Scientist: A proline near the target's C-terminus lies against three side chains of one binder helix. The target is a glutathione S-transferase from Kordiimonadales, possibly just one domain of it.

The target sequence is: MKLFVSPTSPYVRKVLIAAIELGLADKLQLVTVNTLPTKQDPVIIAINPLGKIPALQIDDGTVLYDSRVILEYLNTVGKGTLIPTGGNAHWRALRLQALSDGLLDAAVAARYETALRPAPLQWQQWVDAQTGKIVAALDALQREALYESGITVAEISAYAALDYLDFRFDHLDWRSGRTALADFFEAFSKRKSVQSLPTRAA

The starting minibinder is: SEEEEKRRQQLEQLEEMLEFAKANGDEEAQKEIEELIKAAKAGDPKGKMSNIELLRWQWAIMARAQERAAQ

A model of the two together, with the target as the first chain:
Amino acid sequence: MKLFVSPTSPYVRKVLIAAIELGLADKLQLVTVNTLPTKQDPVIIAINPLGKIPALQIDDGTVLYDSRVILEYLNTVGKGTLIPTGGNAHWRALRLQALSDGLLDAAVAARYETALRPAPLQWQQWVDAQTGKIVAALDALQREALYESGITVAEISAYAALDYLDFRFDHLDWRSGRTALADFFEAFSKRKSVQSLPTRAA
Amino acid sequence: SEEEEKRRQQLEQLEEMLEFAKANGDEEAQKEIEELIKAAKAGDPKGKMSNIELLRWQWAIMARAQERAAQ
């Protein structure tokens, strides 16, 4: 299997954590691409029409994306427990993955507005709206009982979201007033899967 | 064999990383990568890397190149 990755993608880090937790990391040929929404790498466009990473090419040549589909596939082939199989636990895990991915979507949208859009064209109202979504998602996650029943796509996705905020939104100080999230992040950071990840580049 | 193909893929990636380090004037990385390639070809345990370890190496070299370009 071939996984297309980059050093700065939080969704890539989400998939790498899952692959390590499932014991599948050495089954993945990891291919680094250099892609931006304004200058997409032809390698990734050739396999994903949206030009986005992560993308997983499985052994029969089928390409899977986005990170949610990739996690379902890896959990299935790894016979894992990252996606609870029944009842309310299943829907809770998927909902909290969606909440965490939505936080990341807002953060990436805000990051691209300030880092890629030319300064005279930047729209502060848009950045403020994305920041409002980030804050609302943080407050909702703070009220969840993360990491009480082990590790699922919910915990992995929440970790990836908080880790990205440390990377690109340190000024937001997401820990302030959110002790439960801070405790979750500290505890989850001790996992071998997280400890094994590449150091972030500045 | 599957093991033989993995070794070939890793060596190919290491050689690409070596060319990247040379193009960016990273002499420290060149020496370290050359030692890894030599060890991997000789079957030395020091030349055995997991896919994640290889990725950590690659991204570290890329990060150093970015810092040099910014200076």
């Amino acid at each position: 299997m071939k996984l297309f990755v980059s050093p700065t993608s939080p969704y890539v880090r989400k998939v790498l954590i899952a692959a390590i937790e499932l014991g599948l990391a050495d089954k993945l040929q990891l291919v680094t691409v250099n892609t931006l929404p304004t200058k997409q790498d032809p390698v990734i466009i050739a396999i994903n029409p949206l030009g986005k990473i992560p993308a997983l090419q499985i052994d029969d040549g089928t390409v899977l994306y986005d990170s949610r589909v990739i996690l379902e596939y890896l959990n299935t082939v790894g016979k894992g427990t990252l996606i609870p199989t029944g009842g309310n636990a299943h829907w809770r895990a998927l909902r909290l993955q969606a909440l965490s991915d939505g936080l990341l979507d807002a953060a990436v949208a805000a990051r691209y507005e300030t880092a890629l859009r030319p300064a005279p064209l930047q729209w502060q109202q848009w950045v403020d709206a994305q920041t409002g979504k980030i804050v609302a998602a943080l407050d909702a996650l703070q009220r969840e009982a993360l990491y009480e029943s082990g590790i699922t796509v919910a915990e992995i996705s929440a970790y990836a979201a908080l880790d990205y905020l440390d990377f690109r939104f340190d000024h937001l100080d997401w820990r302030s007033g959110r002790t439960a999230l801070a405790d979750f992040f500290e505890a989850f950071s001790k996992r071998k899967s997280v400890q094994s990840l590449p150091t972030r580049a500045a | 064999s599957e093991e033989e193909e993995k070794r070939r893929q890793q060596l190919e990636q290491l050689e690409e990383m070596l060319e990247f380090a040379k193009a960016n004037g990273d002499e420290e990385a060149q020496k370290e990568i050359e030692e890894l390639i030599k060890a991997a070809k000789a079957g030395d345990p020091k030349g055995k890397m997991s896919n994640i370890e290889l990725l950590r190496w690659q991204w570290a070299i890329m990060a150093r190149a970015q810092e040099r370009a910014a200076q």

How do they meet?

Colleague: Mostly through the binder's third helix, whose Leu55, Arg56 and Trp59 surround that proline, Pro198. All structures and binding outcomes here are computed, not measured.

Scientist: What does Ile52Gln do to the binder?

Colleague: It ranks far worse than the start. Ile52 packs against the target's Ile20, Ala25 and Ser196, whereas the glutamine lies by Pro7 and Thr32 in a different pose. A polar amide probably suits that largely hydrophobic patch poorly.

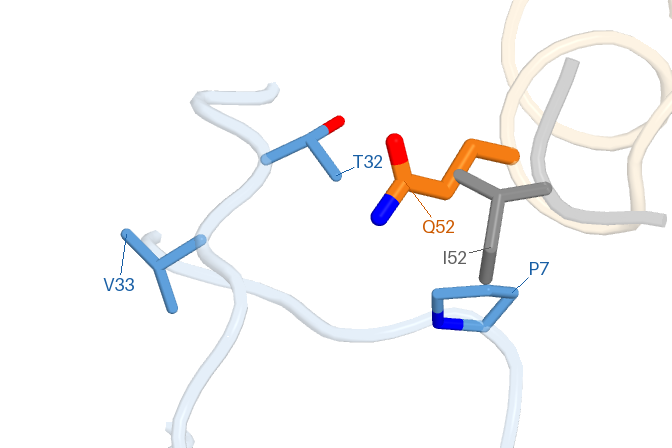
Ile52Gln near target Pro7, Thr32 and Val33, with the old binder laid onto the new pose, the old side chain gray, the new one orange and target residues blue. Dashes in these pictures mark polar contacts in a single prediction; the text follows the consensus of the predictions, so the two can differ.

Scientist: And Leu55Phe?

Colleague: Predicted affinity falls sharply. Leu55 rests on the target's Leu30 and Pro198, and the mutant has no reliable docking. The ring may be too bulky for that space.

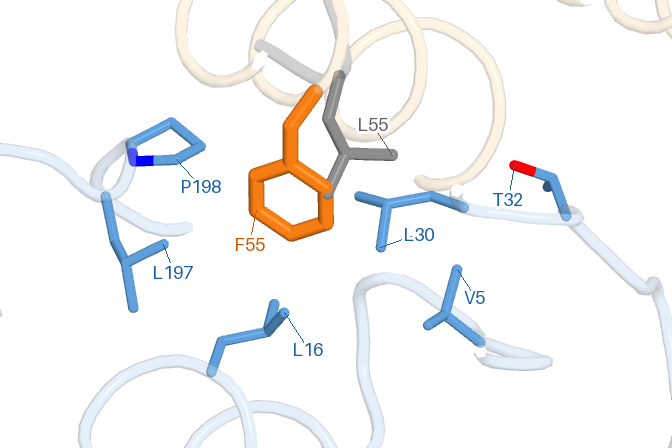
Leu55Phe with target Leu16, Leu30 and Pro198.

Scientist: What about Ile52Val?

Colleague: It scores far below the start, with no dependable pose. Valine is hydrophobic but one carbon shorter, so I suspect the target's Ile20 and Ala25 call for reach as well.

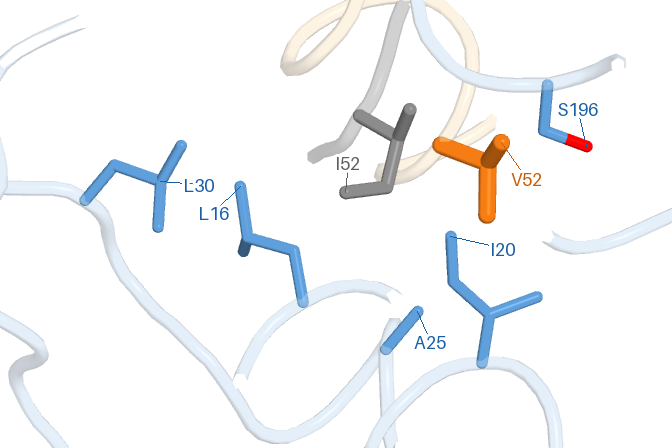
Ile52Val with target Ile20, Ala25 and Ser196.

Scientist: Arg56Lys together with Ala63Tyr?

Colleague: The ranking is about the same. Lysine keeps arginine's packing on the target's Leu197 and Pro198 and adds Ser196, including a hydrogen bond to its backbone. Tyrosine packs against target Ala201, which alanine only grazes, and binder Lys6 gains a salt bridge to target Asp26. The extra contacts bring no clear benefit, so the start stays the incumbent.

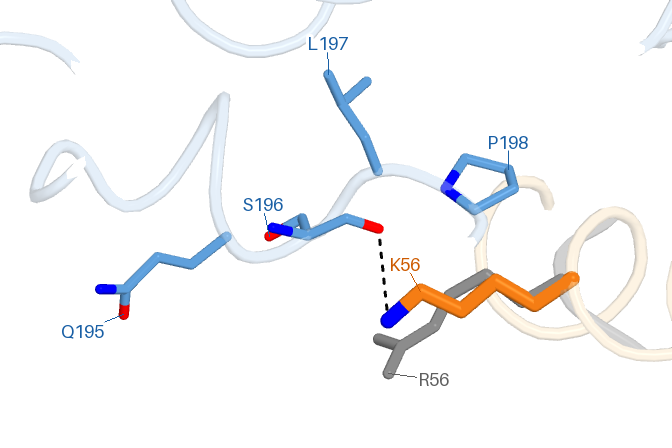
Arg56Lys with target Ser196, Leu197 and Pro198.

Scientist: How does Gln9Phe fare?

Colleague: It is superior by the score and becomes the incumbent. In the binder's first helix, Gln9 packs only on the target's Gln29, while the ring extends along that strand to Leu30 and Val31. The Lys6 salt bridge appears too, but the previous mutant has it without improving, so broader packing is the likelier cause.

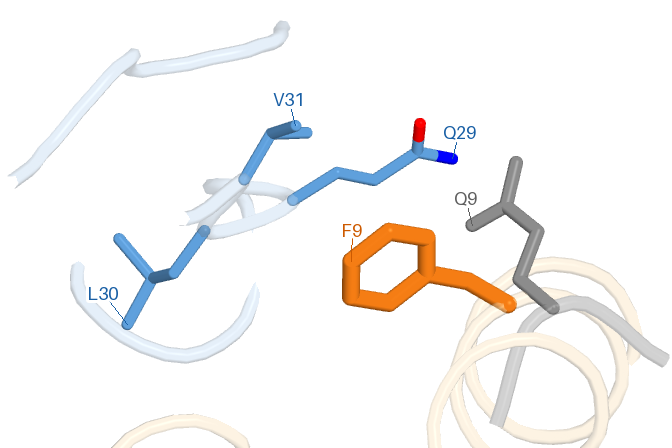
Gln9Phe with target Gln29, Leu30 and Val31.

Scientist: With Phe9 in place, what about Phe20Val and Gln58Glu?

Colleague: That mutant ranks worse. Binder position 20 has no persistent target contact either way, and glutamate keeps glutamine's hydrogen bond to target Thr32. The contacts don't explain the drop.

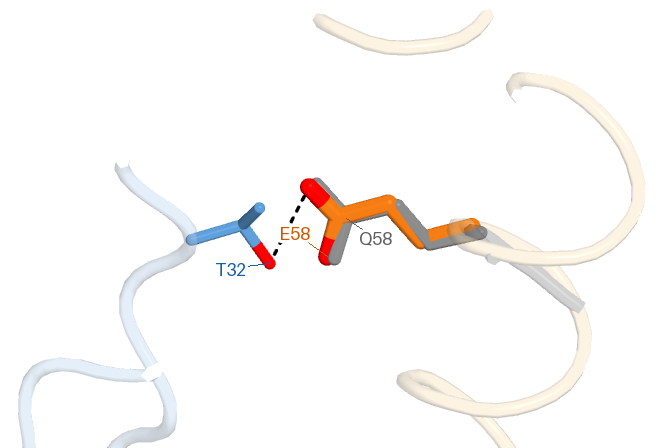
Gln58Glu with target Thr32.

Scientist: And Arg56Lys alone?

Colleague: It scores level with the incumbent and is not kept. Lysine again covers the target's Leu197 and Pro198 and adds packing on Ser196. Either long, positively charged side chain seems to serve.

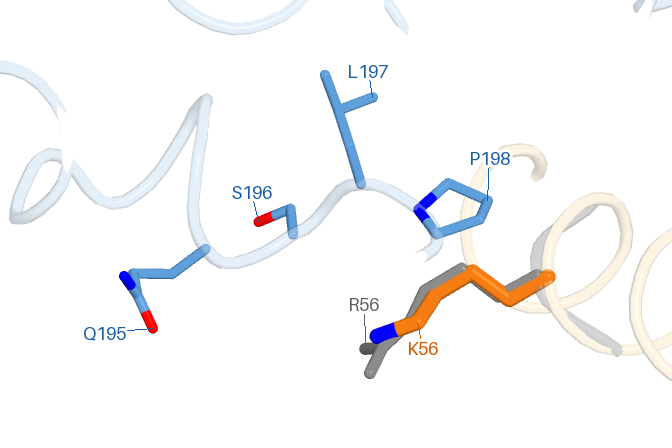
Arg56Lys with target Ser196, Leu197 and Pro198.

Scientist: Asn51Gln with Gln58Glu?

Colleague: The pair is inferior by the score. Asn51's side chain hydrogen-bonds to the target backbone at Asp26 and Leu28. The longer glutamine bonds to Leu30's backbone instead and packs on Leu28 and Leu30. Its own backbone still bonds to Asp26, and Glu58 to Thr32, but the Lys6 salt bridge goes. Both mutants with Glu58 lose ground, which casts suspicion on the charge, though neither isolates it.

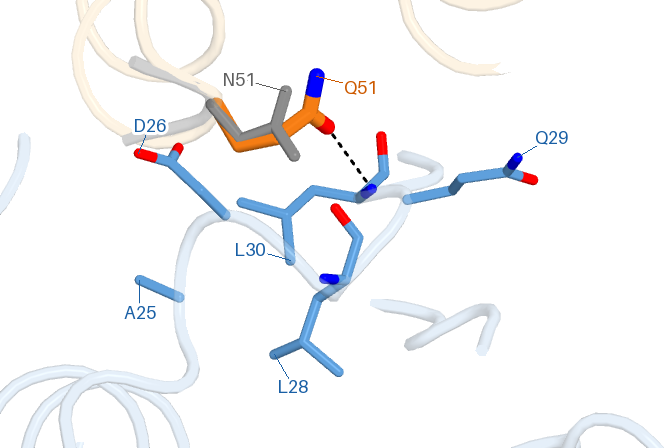
Asn51Gln with target Asp26, Leu28 and Leu30.

Scientist: What happens with Leu55Ser?

Colleague: There is a large fall in predicted affinity. Serine hardly reaches the target's Leu30 and Pro198. Binder Asn51 also loses its hydrogen bonds to Asp26, and Ile52 its contact with Ala25. Taken with the phenylalanine result, this suggests a space for a medium-sized hydrophobic side chain that steadies its neighbours.

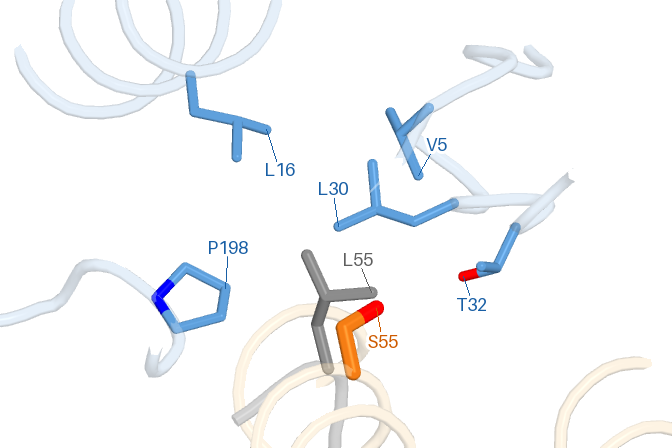
Leu55Ser with target Leu30 and Pro198.

Scientist: Arg56Tyr plus Trp59Lys?

Colleague: This ranks far below the incumbent, and no trustworthy pose emerges. Trp59 ordinarily spans the target's Val5, Ser6, Pro7 and Pro198 and hydrogen-bonds to Thr32. Lysine lacks that broad, flat face, but tyrosine could also disturb Arg56's packing on Leu197 and Pro198, so I can't divide the blame.

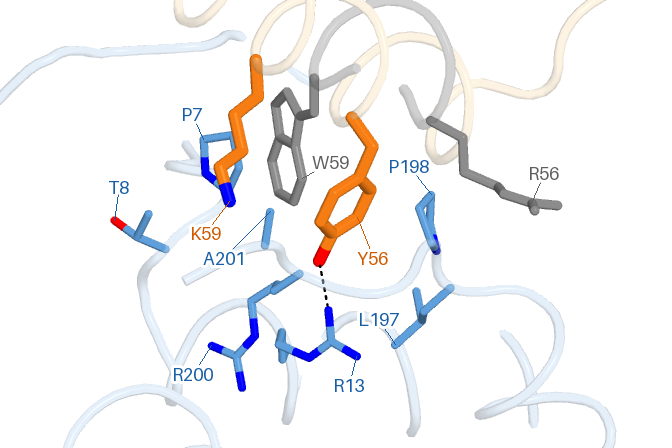
Trp59Lys and Arg56Tyr with target Pro7, Leu197 and Pro198.

Scientist: Phe9Leu and Ile52Met?

Colleague: Together they are much inferior by the score. Leucine only brushes the target's Gln29, giving up Leu30 and Val31. Methionine keeps Ile20 but trades Ala25 and Ser196 for Leu16, Leu197 and Pro198, while binder Asn51 gains a hydrogen bond to Ala25's backbone. Either edit could be responsible.

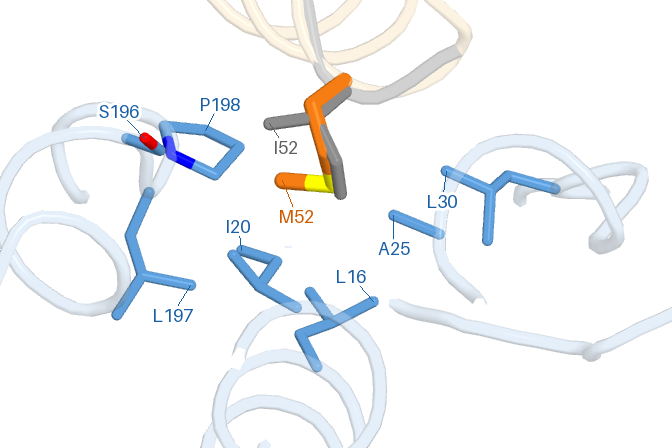
Ile52Met with target Leu16, Ile20, Leu197 and Pro198.

Scientist: And Phe9Leu with Glu2Ile?

Colleague: Predicted affinity falls steeply. Leucine again scarcely meets the target's Gln29, and isoleucine gives up Glu2's salt bridge to target Lys27. Loss of the ring is common to both Leu9 mutants, although this one removes a charge pair too.

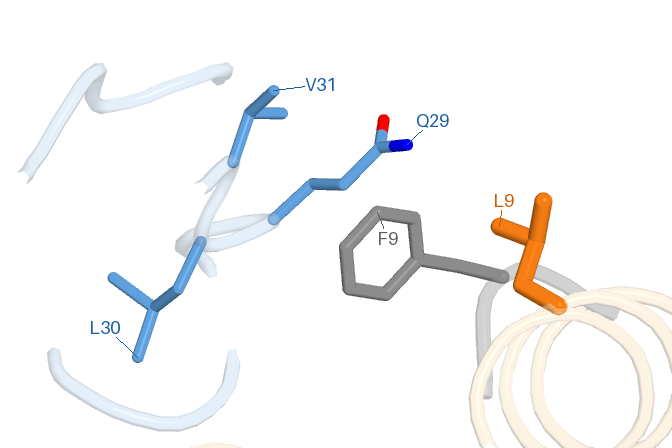
Phe9Leu with target Gln29, Leu30 and Val31.

Scientist: What about Gln13Met with Trp59Gln?

Colleague: The mutant scores far below the incumbent and cannot be placed with confidence. Gln13 makes only glancing contact with target Leu30, so losing the tryptophan's extensive packing is the more plausible cause, though that is an inference from paired edits.

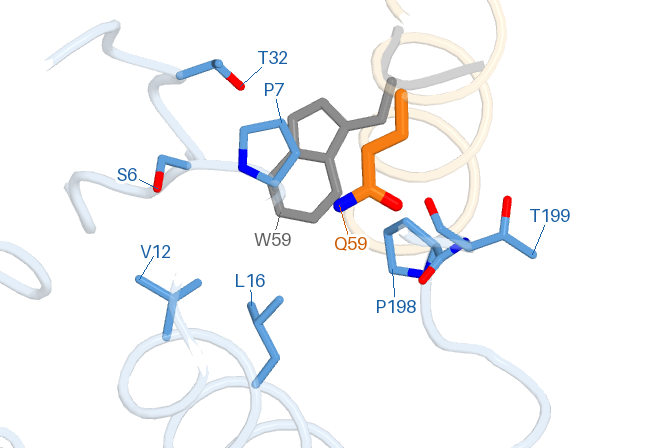
Trp59Gln laid onto the earlier design's pose, with target Ser6, Pro7, Thr32 and Pro198.

Scientist: Lys6Asn?

Colleague: The ranking hardly moves, and the incumbent stays. Asparagine just skims the target's Asp26 and Gln29. The salt bridge disappears, as does binder Asn51's hydrogen bond to Asp26's backbone, so both look dispensable here.

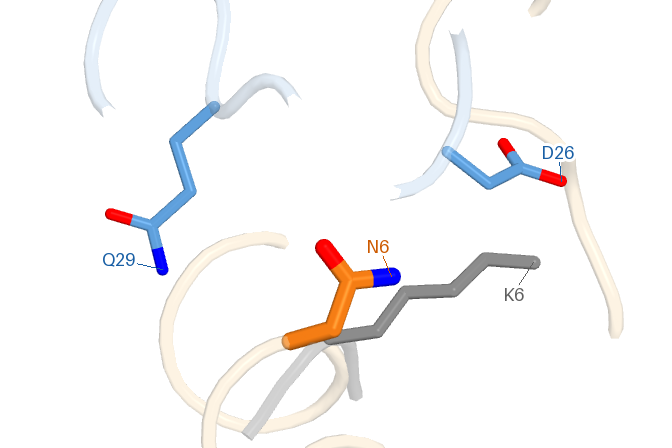
Lys6Asn with target Asp26 and Gln29.

Scientist: Gln13Ser and Ile52Phe?

Colleague: They rank much worse. Serine loses the faint contact with target Leu30. Phenylalanine keeps Ile20 and Ala25, adds Leu16 and Leu30, and leaves Ser196. Binder Met62 gains target Pro7, but Lys6's salt bridge and Asn51's backbone bond to Asp26 both go. The ring may be nudging the helix out of place, although its effect isn't isolated.

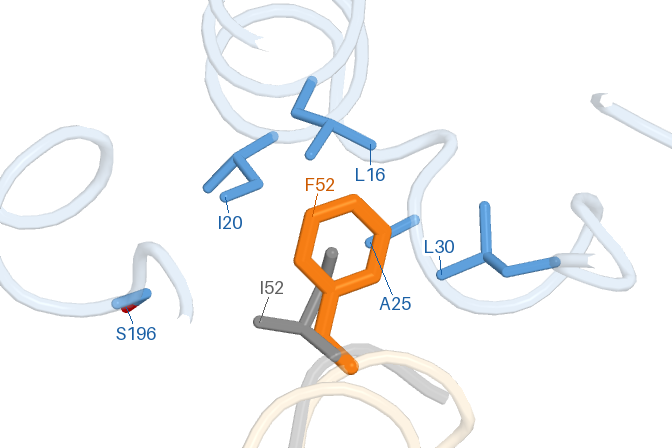
Ile52Phe with target Leu16, Ile20, Ala25 and Leu30.

Scientist: How about Glu2Val?

Colleague: Predicted affinity is essentially unchanged, so Glu2 stays. Valine forfeits the salt bridge to target Lys27 and makes no lasting contact. That points to Phe9Leu as the main cost in the earlier pairing with Glu2Ile.

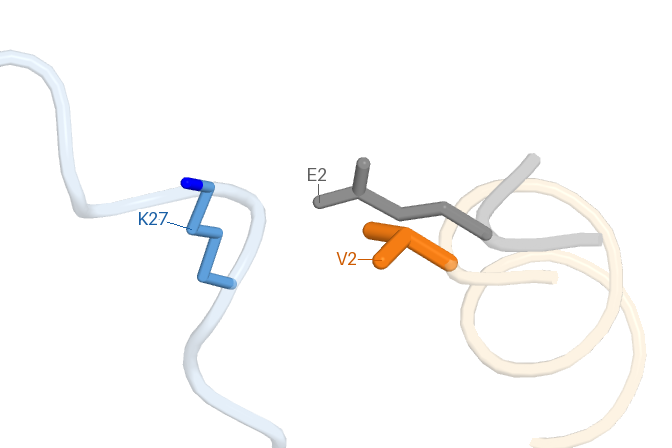
Glu2Val with target Lys27.

Scientist: And Phe9Tyr with Gly43Asn?

Colleague: This scores above the incumbent and replaces it. Tyrosine still packs on the target's Gln29, and exchanges packing on Leu30 and Val31 for a hydrogen bond to Leu30's backbone. The Lys6 salt bridge is lost. Position 43, in a binder loop, has no steady target contact before or after. The new bond is an appealing explanation, but an effect on the loop can't be excluded.

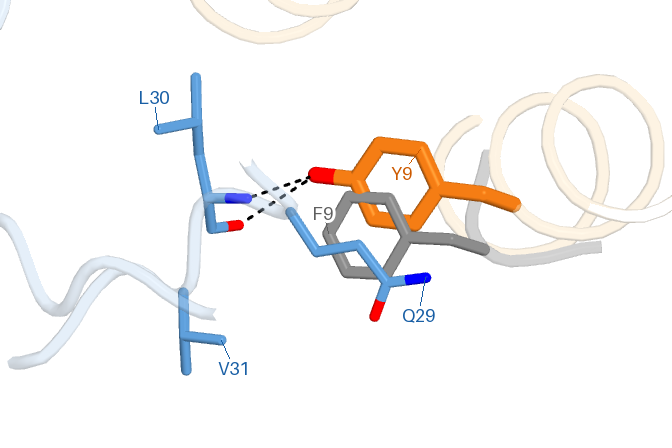
Phe9Tyr with target Gln29, Leu30 and Val31.

Scientist: Which design comes out best overall?

Colleague: That last one, which differs from the start by Gln9Tyr and Gly43Asn. It ranks better than the start, and its predicted interface is confident.

Its sequence is: SEEEEKRRYQLEQLEEMLEFAKANGDEEAQKEIEELIKAAKANDPKGKMSNIELLRWQWAIMARAQERAAQ

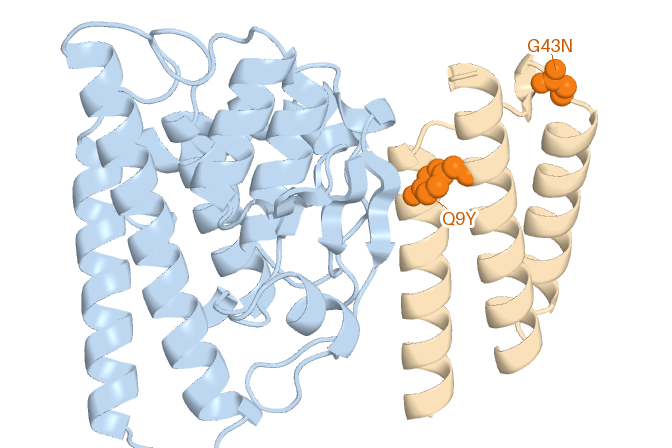
The final complex, with the target pale blue, the binder pale orange and the side chains that differ from the start as orange spheres.

Scientist: So what does this target want from a binder?

Colleague: The predictions favor a closely fitted hydrophobic core on the third helix: isoleucine at 52 against the target's Ile20 and Ala25, leucine at 55 against Leu30 and Pro198, and probably tryptophan at 59 across Pro7 and Pro198. Around it, they favor arginine or lysine at 56 and, more tentatively, Asn51 for the target backbone and neutral Gln58 for Thr32. On the first helix, they favor an aromatic ring at 9 beside the strand bearing Gln29, with tyrosine able to bond to its backbone.

They argue against smaller, bulkier or polar replacements at 52 and 55, against giving up Trp59, and against leucine at 9. The salt bridges from binder positions 2 and 6 appear optional, and extra contacts alone do not ensure a better rank.